The target is a glutathione transferase from Aculeata.

Target sequence: MLVADRRKVAQSTAICRYLAKQYDLAGKTDWANLHIDATVDTIHDIRHRIAAFHYEEDEKVKAAKRKAAEETLLFILERLDQQVKENDGYFYDGTLSWADLTFVALLDYLNFMYKSDLIENYENLKLLEKKVLLLPKIKNWIERRPVSEF

Starting minibinder sequence: SLSAEARYLTGEMQHFRPMLDIFRELAEERKREDSSPENPERNKESDEMIRLFEEIIDEARRRQR

Predicted starting complex, target first:
Amino acid sequence: MLVADRRKVAQSTAICRYLAKQYDLAGKTDWANLHIDATVDTIHDIRHRIAAFHYEEDEKVKAAKRKAAEETLLFILERLDQQVKENDGYFYDGTLSWADLTFVALLDYLNFMYKSDLIENYENLKLLEKKVLLLPKIKNWIERRPVSEF
Amino acid sequence: SLSAEARYLTGEMQHFRPMLDIFRELAEERKREDSSPENPERNKESDEMIRLFEEIIDEARRRQR
Repeated sequence: MLVADRRKVAQSTAICRYLAKQYDLAGKTDWANLHIDATVDTIHDIRHRIAAFHYEEDEKVKAAKRKAAEETLLFILERLDQQVKENDGYFYDGTLSWADLTFVALLDYLNFMYKSDLIENYENLKLLEKKVLLLPKIKNWIERRPVSEF
Repeated sequence: SLSAEARYLTGEMQHFRPMLDIFRELAEERKREDSSPENPERNKESDEMIRLFEEIIDEARRRQR
């Protein structure tokens, strides 16, 4: 059962990539997709690192895992923030991609697991979030989000 | 324990719900804009993938019961 569930997470990422291509949210070249895919992988690495301590039940092990993860998390977030700055407000080449959507779609879950505002100190990531949340195409998602469902 | 692992995997799957909702909206918009019969297969393929995506997410939620 747990192995099958982890395969479903991997299937879901592949489905997202396929759909992104169908709706012009992927790169137009192999080079562009290399960078966009790498950014998506980095975002999921953040998710894995936070989940590793969030779901740990032993309080001593949880505290140790959190401490070990925090320096790397902050380094990764700083790099992502700089990446958005250098790419005119998006993760890649000044244009919306599924990397931007993946990041913003995950934020509520990441903040829930982290128990804090993960991007409080990252102005370019905050601006990216605002831009994505203003897109008319995600209106149903915004209206359906529960206040504290996690 | 198994309960902790179940919560972890359920949380993993729920982060895909916003992406599912975004793609559903994009699919509906394309159907409204694409009145051409040239692309019925493109819409069918996308609809099938969206249905599979939803089934994967919903299966994880059902295991919480």

All the structures and binding effects described here are computed predictions, and none has been measured.

The first design combines S46A and R63A, for a predicted loss in binding. Both residues sit on the binder's second helix, where S46 rests against target Y23, and R63 lies on target M1 and forms a salt bridge with D5, albeit near the like-charged K8. Neither alanine keeps a steady contact, and binder R30 also loses its hydrogen bond to target Y23. Either truncation could be responsible, and the starting sequence remains the baseline.

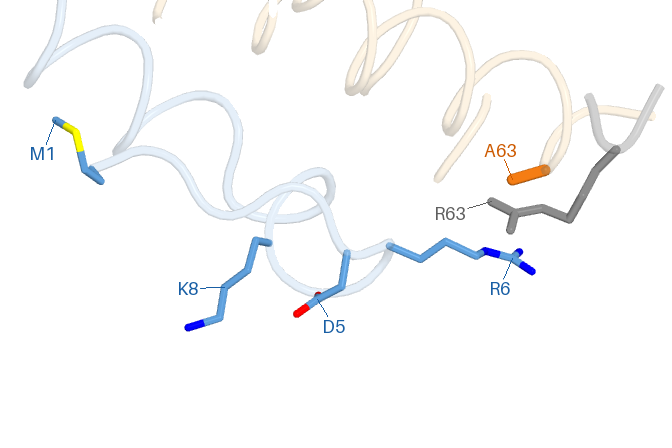
R63A is shown with the old side chain in gray, the new one in orange, and target M1, D5, R6 and K8 in blue. Throughout, dashed lines are the polar contacts of just the one model drawn; the text counts only contacts that most of the models share.

With G11A and I56R, predicted binding is essentially unchanged. On the first helix, G11 only grazes target Y55 and Y109, and the added methyl group settles against Y55. On the second, I56 gives up its contact with target K8, while the arginine hydrogen-bonds to Q11. These exchanges bring no net advantage, so neither is kept.

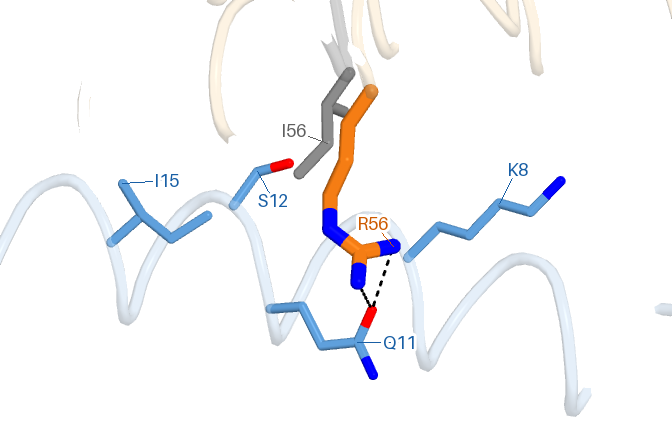
I56R is shown with target K8, Q11, S12 and I15.

H15A together with F53L is expected to reduce affinity sharply. Binder H15, on the first helix, lies against target R47, L106 and Y109, and alanine retains only Y109. Binder F53, on the second, covers target S12, I15 and C16, whereas leucine reaches only I15. Two rings leave the interface at once, and this design alone cannot say which matters more. The baseline stands.

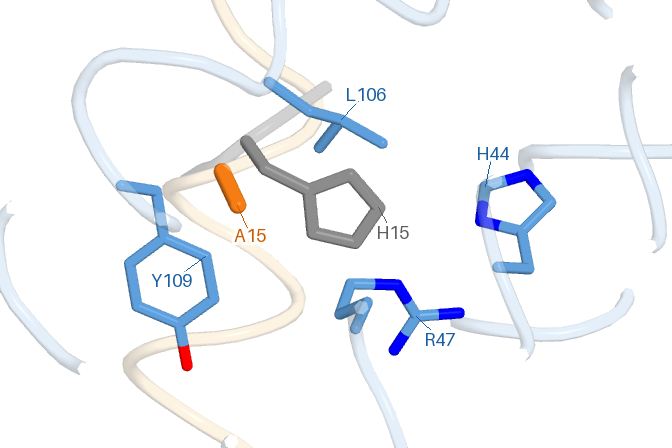
H15A is shown with target H44, R47, L106 and Y109.

Pairing R24K with R63A gives a much weaker binder in the prediction, one that the model cannot place with confidence. Binder R24 has no steady target contact to lose, and lysine preserves its charge. R63A again removes the arginine that pairs with target D5. Its presence in both this design and the first suggests that the salt bridge is useful, although the contacts do not explain why this loss is so much greater.

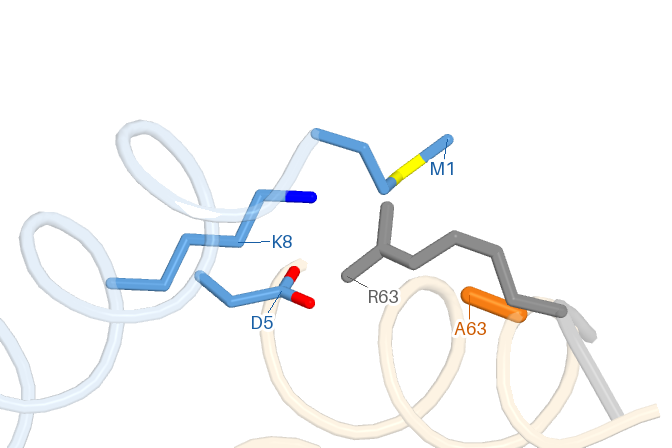
R63A is shown with target M1, D5 and K8.

The design carrying E12L and F23M is far less likely to bind, by the model, and has no reliable bound structure. In the baseline, these first-helix residues do different jobs: E12 forms a salt bridge with target R47, and F23 sits on the nonpolar patch of C16, L19 and A20. Leucine offers the arginine no polar partner, and methionine lacks the broad, rigid face of a phenyl ring. Either could contribute, and both are dropped.

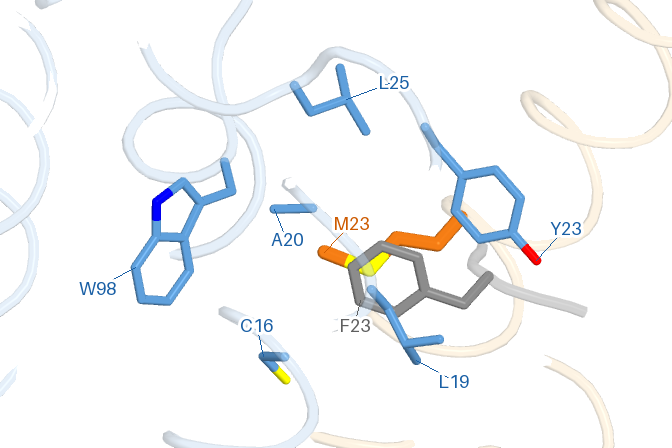
F23M is shown with target C16, L19, A20, Y23, L25 and W98.

E5M with F53E is a large predicted loss, and the binder's position becomes uncertain. E5, near the start of the first helix, touches target L2. F53E puts a carboxylate where a ring covers target S12, I15 and C16. Burying a charge on this largely nonpolar surface is the likelier problem, especially as the design containing F53L also fares badly, but neither substitution at 53 is tested alone.

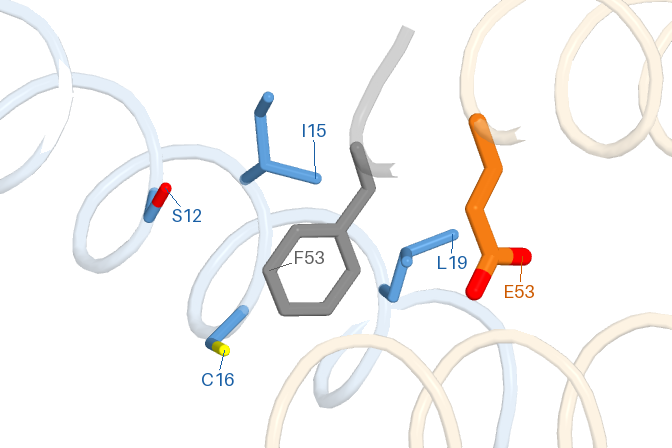
F53E, with the variant laid onto the earlier design's pose, is shown with target S12, I15, C16 and L19.

Next, I22L and R30H are predicted to diminish binding severely, leaving no trustworthy model of the complex. In the baseline, binder I22 contacts target I138. Farther along the first helix, R30 lies against target Y23 and hydrogen-bonds to both that residue and the backbone of Q22. Histidine is probably too short to reproduce this arrangement, though the altered branching at 22 may also matter. The starting sequence is still the baseline.

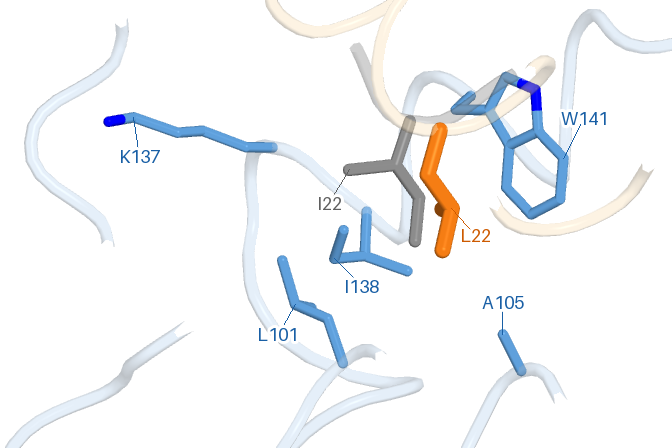
I22L is shown with target L101, A105, K137, I138 and W141.

Q14K with H15A is predicted to boost binding. Binder Q14 makes no steady contact, but lysine reaches a loop at the target's C-terminus and hydrogen-bonds to the backbone of E149. A15 again touches only target Y109, while its neighbor F16 gains a contact with target H44. The new hydrogen bond and the extra room are both plausible contributors. Since H15A is accommodated here, suspicion for the earlier H15A and F53L result shifts toward F53L. This design becomes the baseline.

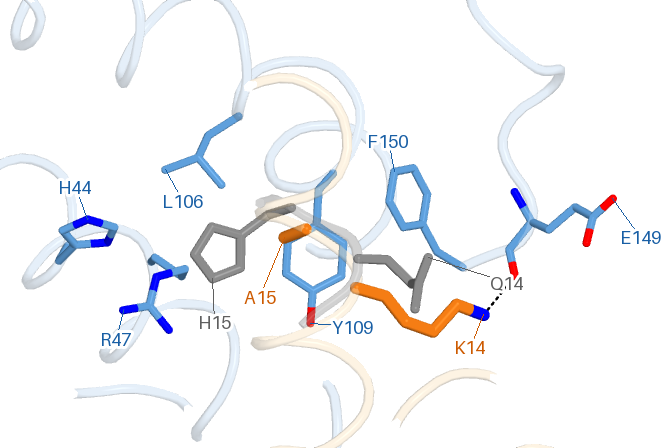
H15A and Q14K are shown with target H44, R47, L106, Y109, E149 and F150.

Adding E25L and A27V, both on the first helix, yields what is expected to be a weaker binder. In this baseline, E25 touches target N140 and forms a salt bridge with R144; leucine trades these for contact with W141. Valine presses more fully on target Y23 than A27 does, but binder F23 loses that tyrosine, and binder F16 and I50 lose target C16 and L19, respectively. The missing charge or disturbed packing could account for the result, and the pair is set aside.

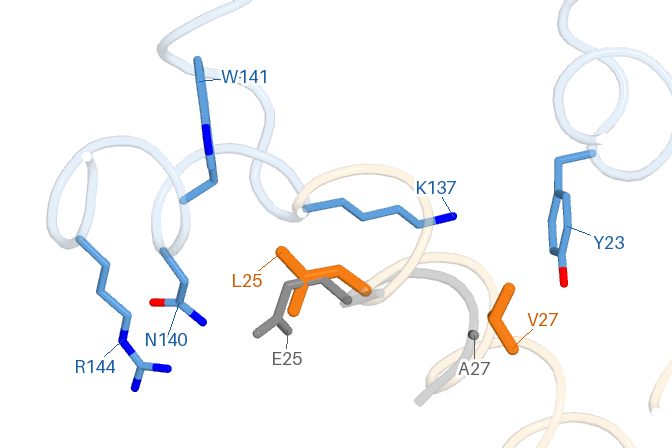
E25L and A27V are shown with target Y23, K137, N140, W141 and R144.

G11S and A27P bring a steep predicted loss, with no convincing placement on the target. The original residues make only glancing contacts, G11 with target Y55 and Y109, and A27 with Y23, so there is little direct interaction to forfeit. Proline cannot donate a backbone hydrogen bond and may disrupt the first helix, though a penalty from the serine cannot be excluded.

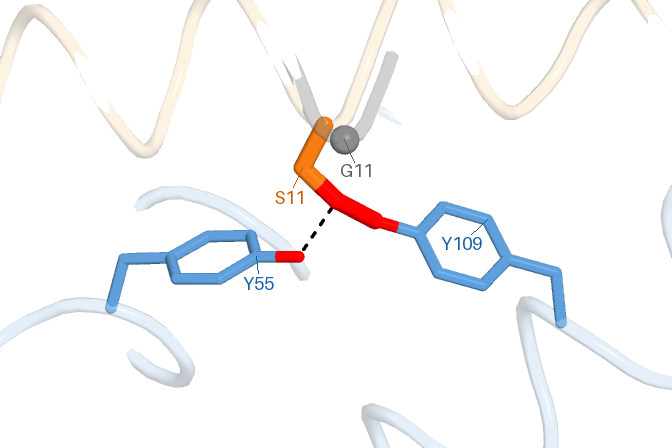
G11S is shown with target Y55 and Y109.

By the model, P18R with R30K makes binding much less likely, and the docking is again unresolved. Binder P18 fits against target A105 and W141, a nonpolar spot that seems poorly suited to a long, charged side chain. At 30, lysine keeps the charge but lacks the flat guanidinium group of the arginine that meets target Q22 and Y23. Both replacements of R30 thus accompany large predicted losses, each alongside another change. The baseline is retained.

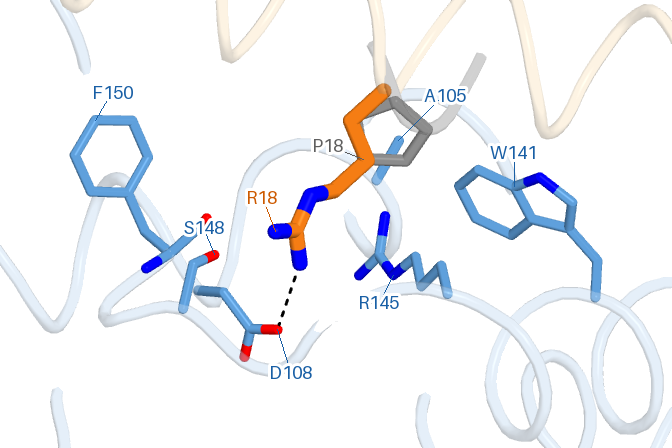
P18R is shown with target A105, D108, W141, R145, S148 and F150.

The combination of E12T and M49A is expected to enhance affinity. Binder T12 replaces the salt bridge to target R47 with a hydrogen bond and also touches V9. Binder Y8 now gains a hydrogen bond to R47 and packs against R47 and H48, perhaps because the shorter threonine leaves it room. On the second helix, M49 contacts target I15 and Y18, whereas A49 contacts Y18 and L19. Evidently position 12 need not be charged, although the credit cannot be divided between the substitutions. Both join Q14K and H15A in the new baseline.

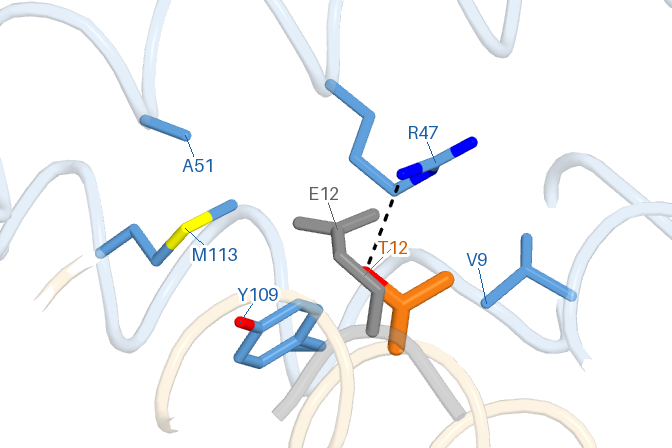
E12T is shown with target V9, R47, A51, Y109 and M113.

Y8D and D21N leave expected affinity about where it is. Binder Y8 lies among target R47, H48, A51, Y55, Y109 and M113, hydrogen-bonding to R47 and H48. Aspartate loses H48 and M113 but makes a salt bridge with R47 and an additional hydrogen bond to Y109, which may compensate. Binder residue 21 merely brushes target W141 in either form. The baseline does not change.

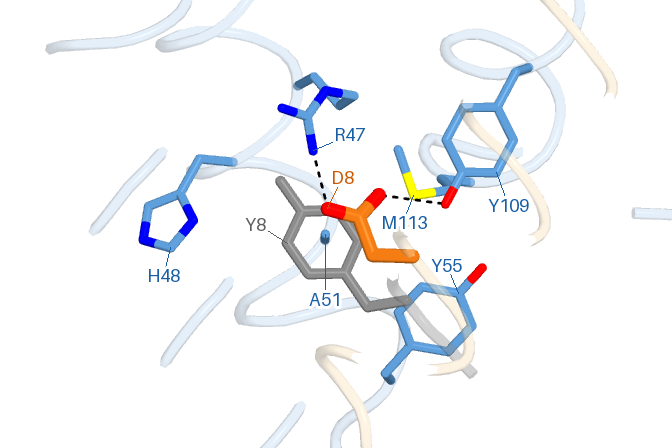
Y8D is shown with target R47, H48, A51, Y55, Y109 and M113.

P18A with L52M is predicted to diminish binding. Binder A18 still touches target A105 and W141, and on the second helix M52 makes firmer contact with target I15 than L52 does, so the local contacts offer no obvious explanation. Farther away, binder E5 loses a salt bridge to target R6, and binder Y8 slips off target M113, which hints at a shift in seating. Neither substitution is adopted.

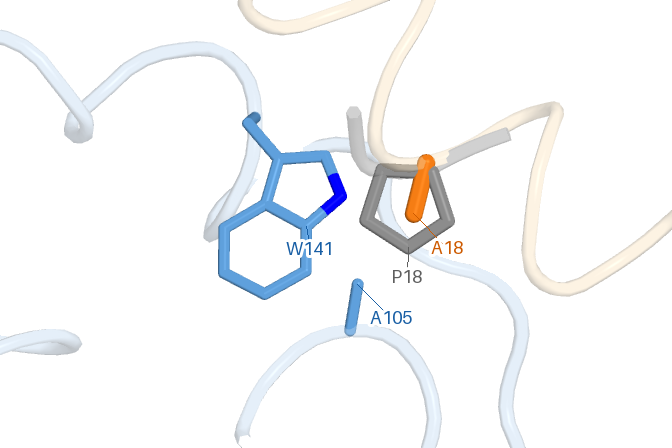
P18A is shown with target A105 and W141.

Combining Y8D with E25T produces no appreciable predicted gain or loss. Binder D8 once more pairs with target R47 and hydrogen-bonds to Y109. In the present baseline E25 only skims target K137 and N140, and threonine makes no steady contact at all. Two level results with Y8D suggest that well-placed polar interactions can stand in for the ring, but the baseline keeps its tyrosine.

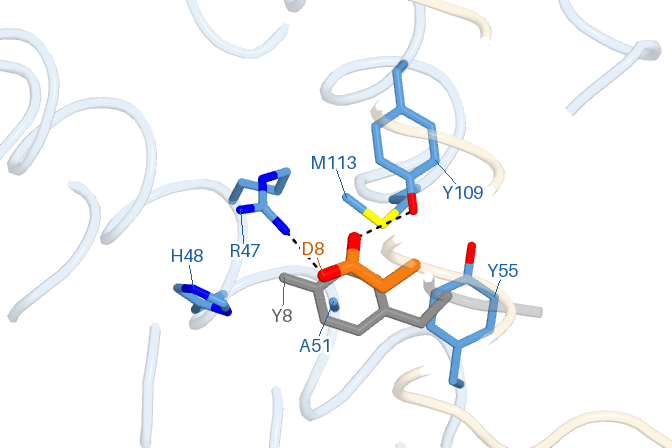
Y8D is shown with target R47, H48, A51, Y55, Y109 and M113.

L9W and A27I are expected to make a weaker binder. Binder L9, early in the first helix, lies against target D5 and R6; tryptophan covers A4, D5 and K8 instead, and the salt bridge from binder E5 to target R6 disappears. I27 leans on target Y23, as V27 does in the earlier design. Extra contact at 27 again comes without a predicted benefit, and the baseline holds.

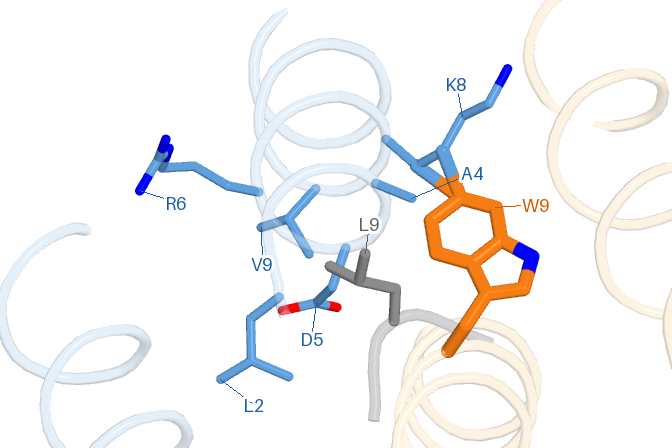
L9W is shown with target L2, A4, D5, R6, K8 and V9.

With L9W and E25Q, the model sees little difference in binding. Binder W9 contacts target D5 and K8 and hydrogen-bonds to the D5 backbone, while Q25 rests on target K137 and hydrogen-bonds to its backbone. Tryptophan can therefore be accommodated, which points toward A27I in the preceding loss, unless Q25 is offsetting a cost here. Neither substitution is carried forward.

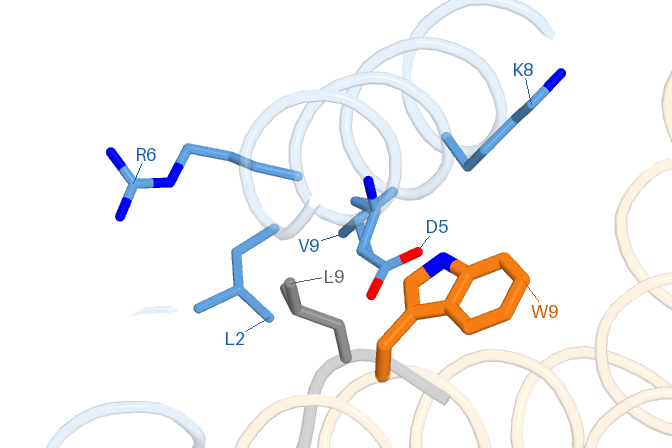
L9W is shown with target L2, D5, R6, K8 and V9.

The best design overall carries E12T, Q14K, H15A and M49A. It has a confidently modelled interface and is expected to be a much stronger binder than the starting sequence.

Final sequence: SLSAEARYLTGTMKAFRPMLDIFRELAEERKREDSSPENPERNKESDEAIRLFEEIIDEARRRQR

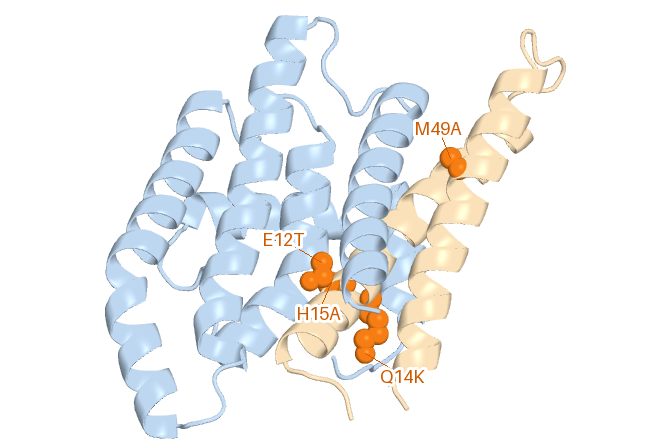
The final complex is shown with the target in pale blue, the binder in pale orange, and the side chains that differ from the start as orange spheres.

The predictions favor a binder that keeps a nonpolar core against the target's helices, with F16, M19, F23 and F53 around target C16, I22 against L101 and I138, and P18 against A105 and W141. Around target R47 they favor polar partners: threonine at binder position 12, and tyrosine or aspartate at 8. Alanine suffices at binder positions 15 and 49. At the edges, the preferred arrangement has K14 reaching the backbone of target E149, R30 holding target Q22 and Y23, and R63 paired with target D5. Binder positions 9, 21, 25 and 56 appear more forgiving.

The predictions argue against shrinking or charging F53, replacing P18 or R30, removing R63, or exchanging A27 for a branched residue or proline. The design that changes F23 and puts leucine at 12 is also disfavored. Because every substitution is made with a partner, these preferences are inferences, best supported where different designs point to the same position.